Side-chain replacements in a minibinder against a ketosteroid isomerase-related protein

The target is a bacterial ketosteroid isomerase-related protein, with the sequence: MSANTFKQKARRFYEKINLGEFDEEYFGLFAEDIELFYPKYGFAYGKEAIVDFGAKVQGTVKSLAFDLDKFVYTCEGSRVAVEIVEYGITQSGKLFPDGKTSFGKFCNVFEFDGTGKIKRYHCYGDPDFAGEDAPRVLAFSRVD

The starting binder is a 71-residue minibinder: MKLSEIETPEELIEALEENGLEASAEKVKKAPIFYMNLLEAFKTEAELRKAFEIQMPDSGSENMAKLIESY

Modelled complex:
Amino acid sequence: MSANTFKQKARRFYEKINLGEFDEEYFGLFAEDIELFYPKYGFAYGKEAIVDFGAKVQGTVKSLAFDLDKFVYTCEGSRVAVEIVEYGITQSGKLFPDGKTSFGKFCNVFEFDGTGKIKRYHCYGDPDFAGEDAPRVLAFSRVD
Amino acid sequence: MKLSEIETPEELIEALEENGLEASAEKVKKAPIFYMNLLEAFKTEAELRKAFEIQMPDSGSENMAKLIESY
């Protein structure tokens, strides 16, 4: 299975989310034993973890979408890293990216199994939807 | 059609296209749920202007300004 096929499957995942289409095709993208990772939540396993992850996101994000045309892909074998661009509205009504709550940038890594299903989905990003990071963010100066 | 009358992604797309805002119409086609949620969340001209400036291509165009003012 080619790198282009894996890229298209990764892109399709985000397309389904943008369209609000959480149907048989969407859940069919994932291996039954998929491993999820997100820094704030750690590891979780199985398709039920996909649902739980979405529910946790909805706790802080009212609406989320992805700018598919700005994605940058890096591929090796059955692994695809996607530098995504996301945007949205928090549950408190704030728009992002805004350079404070979120820059809208994640690097998400997909690994595909021998049948072309996602067996690993690791999300690497650090948005501050709860507003808890400001006391800790001292490494770079921010423009006023 | 006025933005306040829009109830579907198709109506929003049509309004944008009728005003020559093709890049914005394409964004709505690719993420229709988000843009309908955006219109629901931001109900005043001032709020919509801020939201569109951040989220819509061509947000600085005169045609976008006129569309927002028709709200």
């Amino acid at each position: 299975m080619s790198a282009n096929t894996f890229k298209q499957k990764a892109r399709r995942f985000y397309e389904k989310i943008n369209l609000g289409e959480f149907d048989e095709e969407y859940f069919g993208l994932f291996a039954e034993d998929i491993e999820l990772f997100y820094p704030k939540y750690g590891f979780a396993y199985g398709k039920e973890a996909i649902v739980d992850f979405g529910a946790k996101v909805q706790g802080t994000v009212k609406s989320l979408a992805f700018d598919l045309d700005k994605f940058v892909y890096t591929c090796e074998g059955s692994r695809v890293a996607v530098e995504i661009v996301e945007y949205g509205i928090t549950q408190s009504g704030k728009l992002f990216p805004d350079g404070k709550t979120s820059f809208g940038k994640f690097c998400n890594v997909f690994e595909f199994d021998g049948t072309g299903k996602i067996k690993r989905y690791h999300c690497y990003g650090d948005p501050d939807f709860a507003g808890e990071d400001a006391p800790r963010v001292l490494a770079f100066s921010r423009v006023d | 059609m006025k933005l306040s009358e829009i109830e579907t992604p198709e109506e929003l797309i049509e309004a944008l296209e009728e005003n020559g805002l093709e890049a914005s119409a394409e964004k709505v086609k690719k993420a229709p749920i988000f843009y309908m949620n955006l219109l629901e969340a931001f109900k005043t001209e001032a709020e919509l202007r801020k939201a569109f400036e951040i989220q819509m291509p061509d947000s600085g165009s005169e045609n976008m300004a006129k569309l927002i003012e028709s709200y």

All structures and binding outcomes here come from computed models of the complex, and none has been measured.

My guess from the predictions is that F34L weakens binding relative to the parent, the best design so far, which here is the starting binder. In the binder's third helix, F34 lies across the target's strand residues S63, A65, Y87, G88 and I89. Leucine keeps all but I89. Although binder A51 now reaches target L95 and binder Q55 gains a hydrogen bond to the backbone of target G88, the smaller side chain may cover this patch less well in these surroundings. The parent stays.

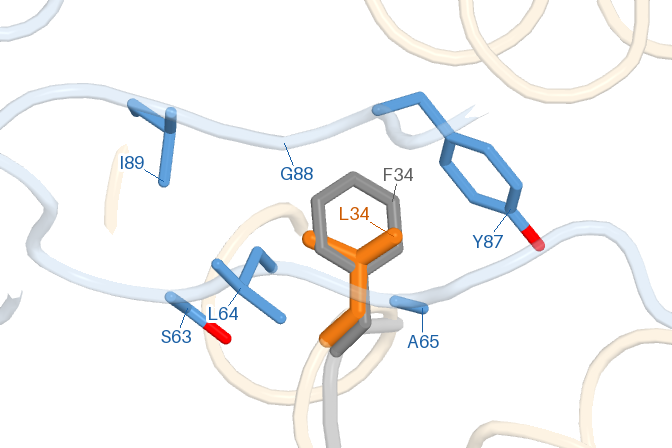
F34L beside target S63, A65, Y87, G88 and I89, with the old side chain gray, the new one orange and target residues blue. Only one of the repeated predictions is pictured each time, with dashes for its possible hydrogen bonds; a bond that most other predictions lack is treated as absent in the text.

If F34L/A41T/Q55A is applied to the binder, predicted binding goes up. This time L34 keeps target I89 and trades G88 for L64. Further along the third helix, A41 only grazes I89, whereas threonine packs against it and hydrogen bonds to target K62, a natural pairing for a residue with both a methyl and a hydroxyl. In the fourth helix, A55 gives up glutamine's hydrogen bond to the target F96 backbone but still rests on Y87.

Elsewhere, binder Y35 gains a hydrogen bond to target Y87, while binder K30 loses its bond to the target N18 backbone and approaches the like-charged R11. Since F34L alone fares worse, the gain presumably needs one or both of its companions, but they cannot be separated here. All three replacements carry forward in the new parent.

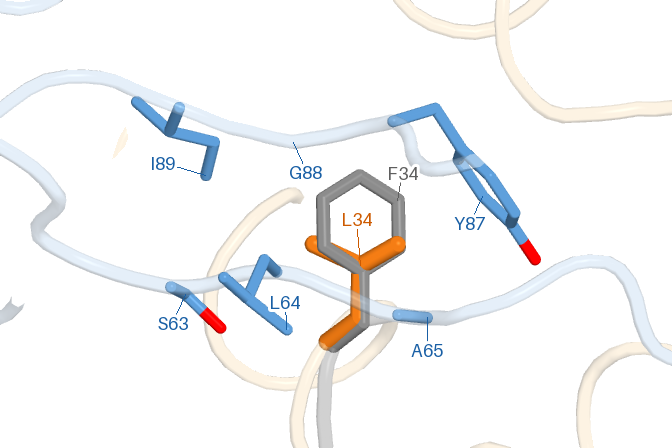
The F34L replacement of this variant, with target S63, L64, A65, Y87, G88 and I89.

The change F42V makes the predicted hold on the target much looser. Binder F42, in the loop after the third helix, packs against target I89 and L95, and valine makes no steady contact. Binder L34 also loses I89, and Y35 loses its hydrogen bond. Valine is hydrophobic too, so what it lacks is probably the reach of the ring.

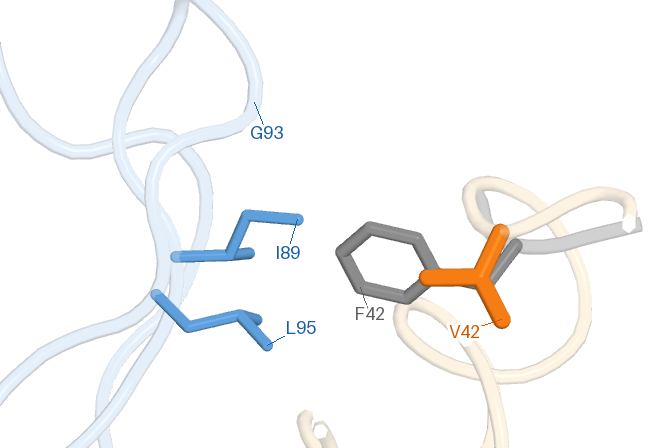
F42V with target I89, G93 and L95.

Given I33P, the variant is expected to surpass the parent in binding. Near the start of the binder's third helix, I33 merely brushes target N18, L19, G20 and S63, while proline settles against L19. Binder I54 also picks up target F96, though N37 loses its hydrogen bond to target S63. Proline is often tolerated in a helix's first turn, and here it may steady the backbone while giving L19 a compact nonpolar partner. This variant becomes the parent.

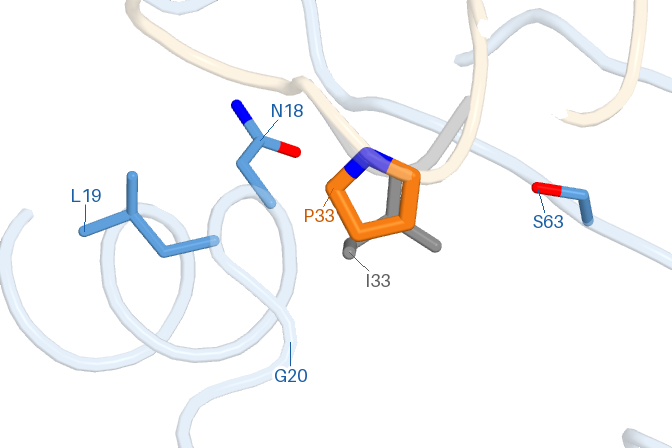
I33P with target N18, L19, G20 and S63.

Against the parent, Y35F/T41A/F42K likely loses on predicted binding. Removing hydroxyls from binder positions 35 and 41 costs the hydrogen bonds to target Y87 and K62, and A41 hardly reaches I89. K42 still lies along target L95 and adds a hydrogen bond to the G93 backbone, but it leaves I89. The new bond apparently cannot repay these losses, though no single replacement can be blamed.

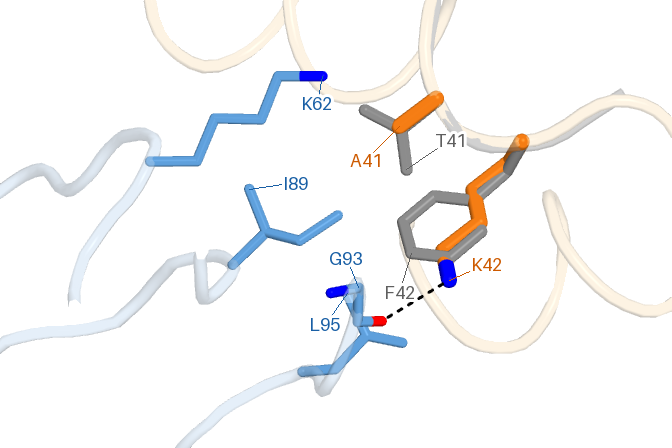
F42K and T41A with target K62, I89, G93 and L95.

My reading of the prediction is that L34G/T41A/F42A greatly weakens binding. The model cannot place this variant on the target with confidence, so there are no new contacts to interpret. In the parent, binder L34 covers target S63, L64, A65 and Y87, T41 engages K62 and I89, and F42 covers I89 and L95. Trimming all three plausibly leaves too little surface to hold the binder in place.

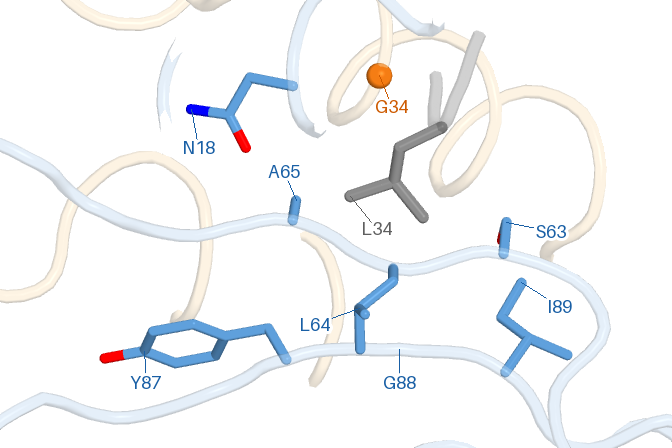
The L34G replacement of this variant, with target residues including S63, L64, A65 and Y87.

If the binder takes L34T/L38Q/F42Y, predicted binding drops sharply. Again no reliable bound arrangement emerges. Binder L38, a helical turn beyond L34, packs on target I89 in the parent, so each replacement puts a polar group into a packing position. Burying such groups without hydrogen-bond partners is costly, which may explain the result, but their separate effects are unknown.

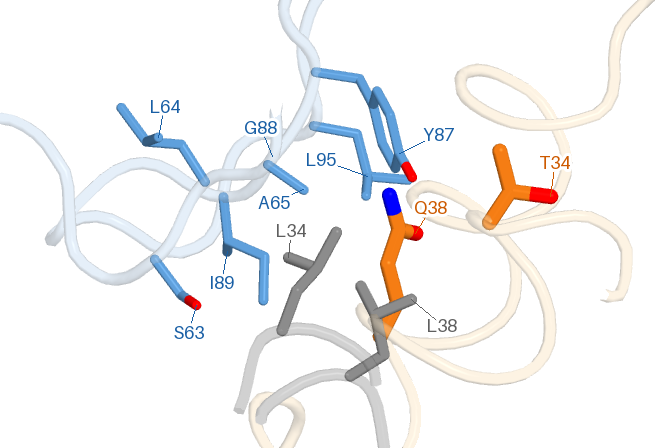
L34T and L38Q, laid onto the parent's pose, with target residues including A65, Y87, I89 and L95.

With L34G alone, the computed hold on the target is far looser. The binder's position becomes uncertain even with T41 and F42 intact, so this replacement is enough to upset the modelled complex. Glycine removes the side chain that spans target S63, L64, A65 and Y87, and its flexibility may also destabilize the helix.

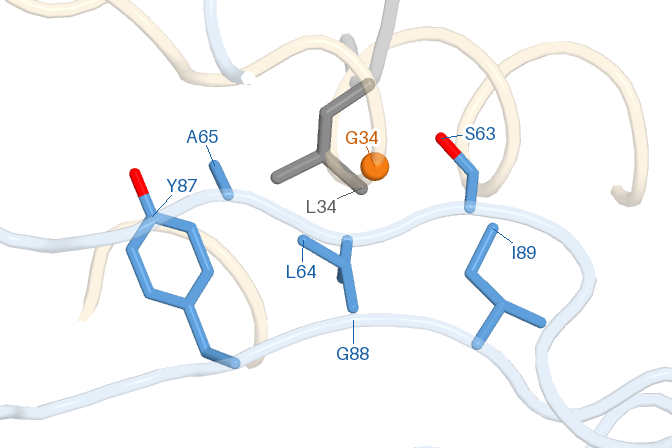
L34G, laid onto the parent's pose, with target residues including S63, L64, A65 and Y87.

Given P33S/L34Y/L38M, the variant is expected to fall far short of the parent in binding. Binder S33 loses proline's contact with target L19. Y34 reaches target A65, Y87, G88 and I89 but leaves S63 and L64, and M38 only skims I89 and L95. Binder T41 and F42 both lose their packing on I89, and Y35 its hydrogen bond, although N37 regains one to target S63. The bulkier tyrosine may shift the helix, but the other replacements could contribute as well.

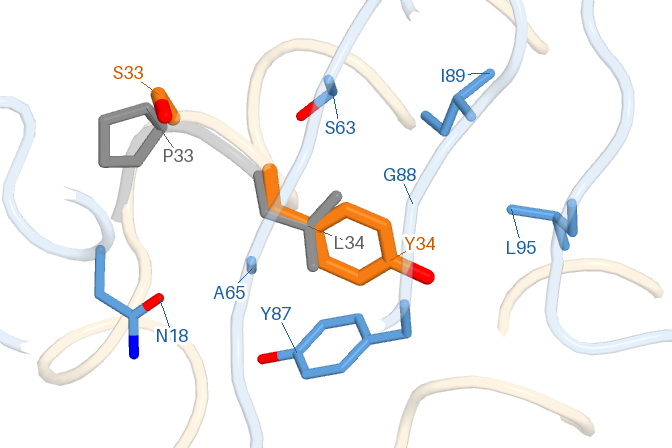
L34Y and P33S with target residues including N18, S63, A65, Y87 and I89.

Against the parent, A55R likely loses by a wide margin on predicted binding. Binder A55 sits against target Y87, whereas arginine abandons that ring and just grazes P97. The losses spread to the salt bridge between binder K27 and target D67, the L34 contact with target L64, and the Y35 hydrogen bond. This suggests that a long, charged side chain does not fit here and shifts the whole binder.

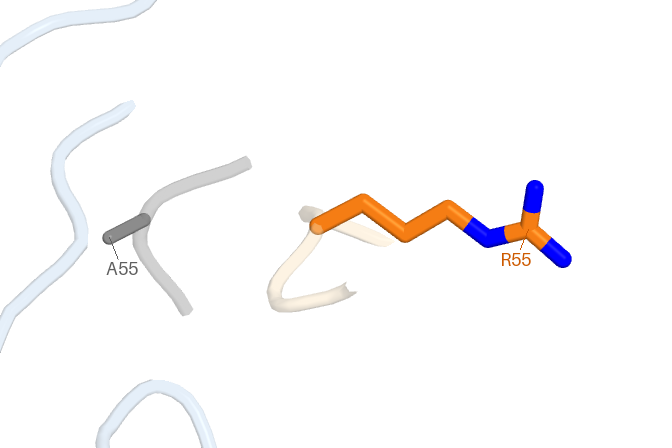
A55R, with the parent laid onto the new pose and no target residue near enough to be drawn.

My guess from the model is that F42A weakens binding. Like valine, alanine has no lasting contact in place of the ring's packing on target I89 and L95, and binder I54 also loses target F96. This supports the need for reach at position 42. Valine's larger penalty came in an earlier parent, and side-chain size does not explain the difference.

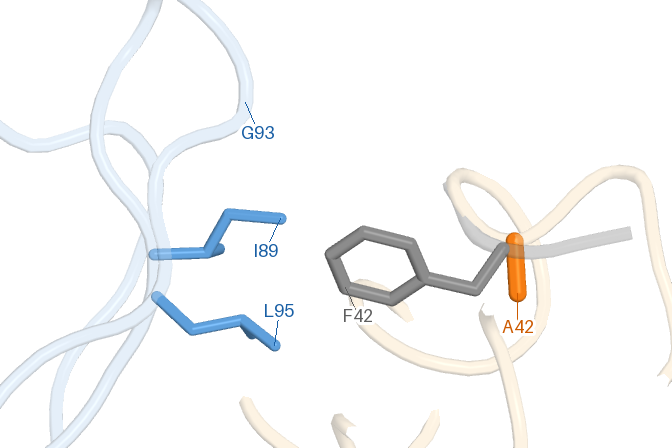
F42A with target I89, G93 and L95.

If N37A/L38I/F42A is applied, computed binding goes down. Binder A37 largely loses asparagine's packing on target S63, I38 has only a marginal contact with I89, and A42 again lacks a steady partner. Because F42A is already unfavorable alone, this variant says little about the other two replacements.

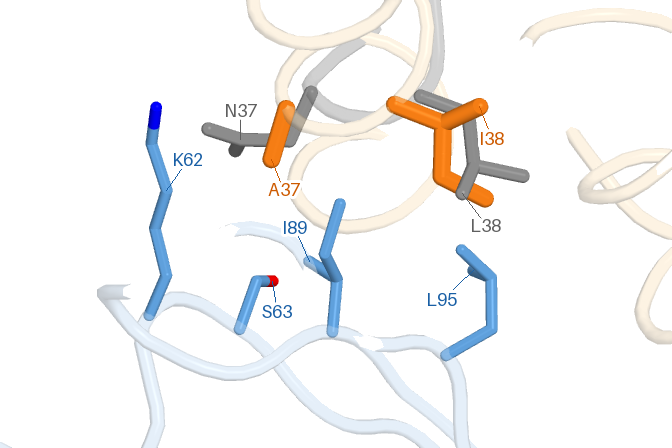
N37A and L38I with target K62, S63, I89 and L95.

The change N37M leaves the predicted hold neither clearly tighter nor looser. In the binder's third helix, methionine keeps the contact with target S63 and extends to K62, while binder T41 loses its hydrogen bond to that lysine. The added packing may offset the lost bond, and position 37 does not appear to need an amide. The parent keeps N37.

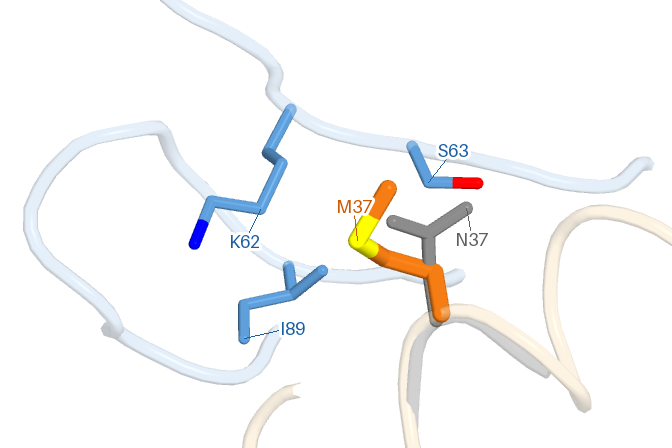
N37M with target K62, S63 and I89.

Given L34I, the variant is expected to fall short of the parent in binding. Isoleucine keeps leucine's contacts with target S63, L64, A65 and Y87 and adds I89. Binder N37 regains its hydrogen bond to S63, while I54 loses target F96. These contacts do not readily explain the decline. One possibility is that isoleucine, which branches next to the backbone, sits less comfortably in this helix.

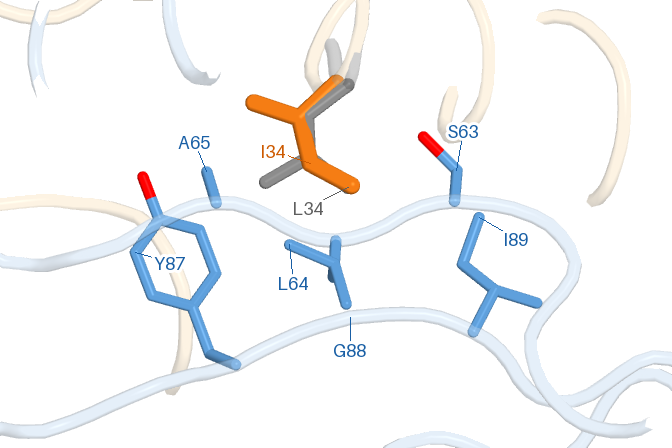
L34I with target residues including S63, L64, A65, Y87 and I89.

Against the parent, L38G likely loses heavily on predicted binding. The model finds no dependable placement for the binder. Although L38 packs only on target I89, it lies between binder L34 and F42, so glycine probably opens a hole in the middle of the hydrophobic face and loosens the helix too.

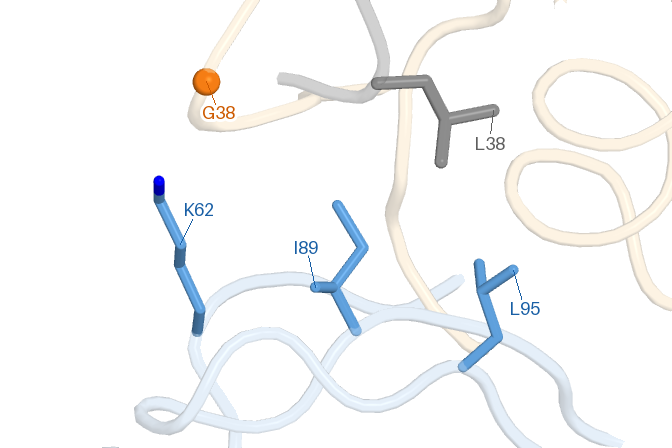
L38G, laid onto the parent's pose, with target K62, I89 and L95.

My reading of the model is that K29R leaves binding about unchanged. In the binder's second helix, lysine and arginine alike make only glancing contact with target L19. Exchanging one positive side chain for another at the rim would be expected to matter little, and the parent keeps K29.

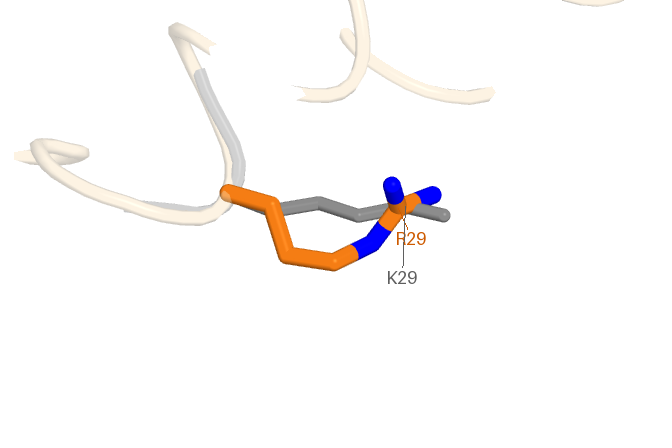
K29R, with no target residue near enough to be drawn.

If A55N is applied to the binder, predicted binding goes down. Asparagine keeps alanine's packing on target Y87 and adds a hydrogen bond to it, but binder L34 loses target L64 and I54 loses target F96. As with arginine, a larger side chain here seems to disturb packing elsewhere, and the extra hydrogen bond does not make up for it.

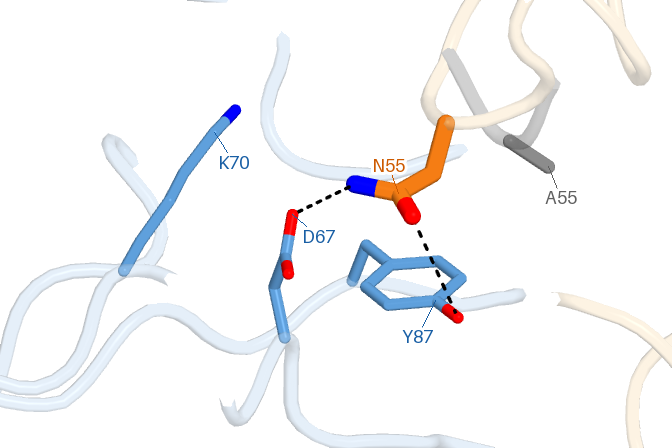
A55N with target D67, K70 and Y87.

The best design overall carries I33P/F34L/A41T/Q55A. It is predicted to bind far better than the starting binder, and its interface is modelled with confidence. Its sequence is: MKLSEIETPEELIEALEENGLEASAEKVKKAPPLYMNLLETFKTEAELRKAFEIAMPDSGSENMAKLIESY

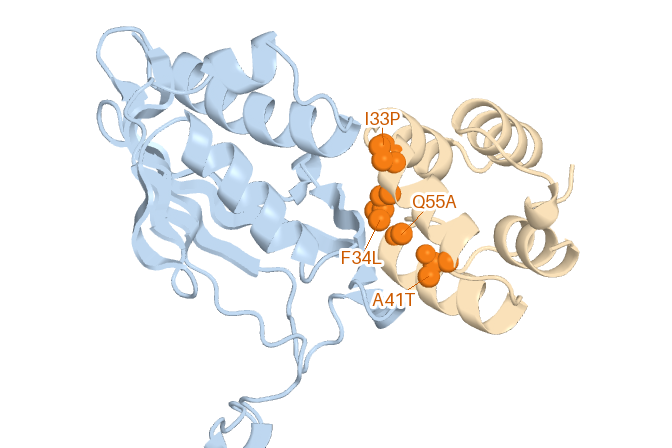
The final complex, with the target pale blue, the binder pale orange and the side chains that differ from the start as orange spheres.

The predictions favor a binder that lays a continuous hydrophobic face across the target's strands. Binder L34 covers target S63, L64, A65 and Y87, L38 meets I89, and F42 reaches both I89 and L95. In this design, position 34 prefers leucine to isoleucine or glycine, position 38 does far better with leucine than glycine, and position 42 prefers the phenyl ring to short aliphatic side chains. From the fourth helix, A51 and I54 add packing around target L95 and F96, and position 55 is best kept small against Y87.

At the edge, the models favor proline at binder position 33 against target L19. They also retain hydrogen bonds from binder Y35 to target Y87 and from T41 to target K62, and the salt bridge from K27 to target D67, though none of these is tested alone. Positions 29 and 37 each tolerate the single replacement tried there. The predictions argue against glycine in the contact helix, a shortened side chain at 42, a larger polar or charged one at 55, several polar groups in the hydrophobic face, and any new hydrogen bond that comes at the cost of packing.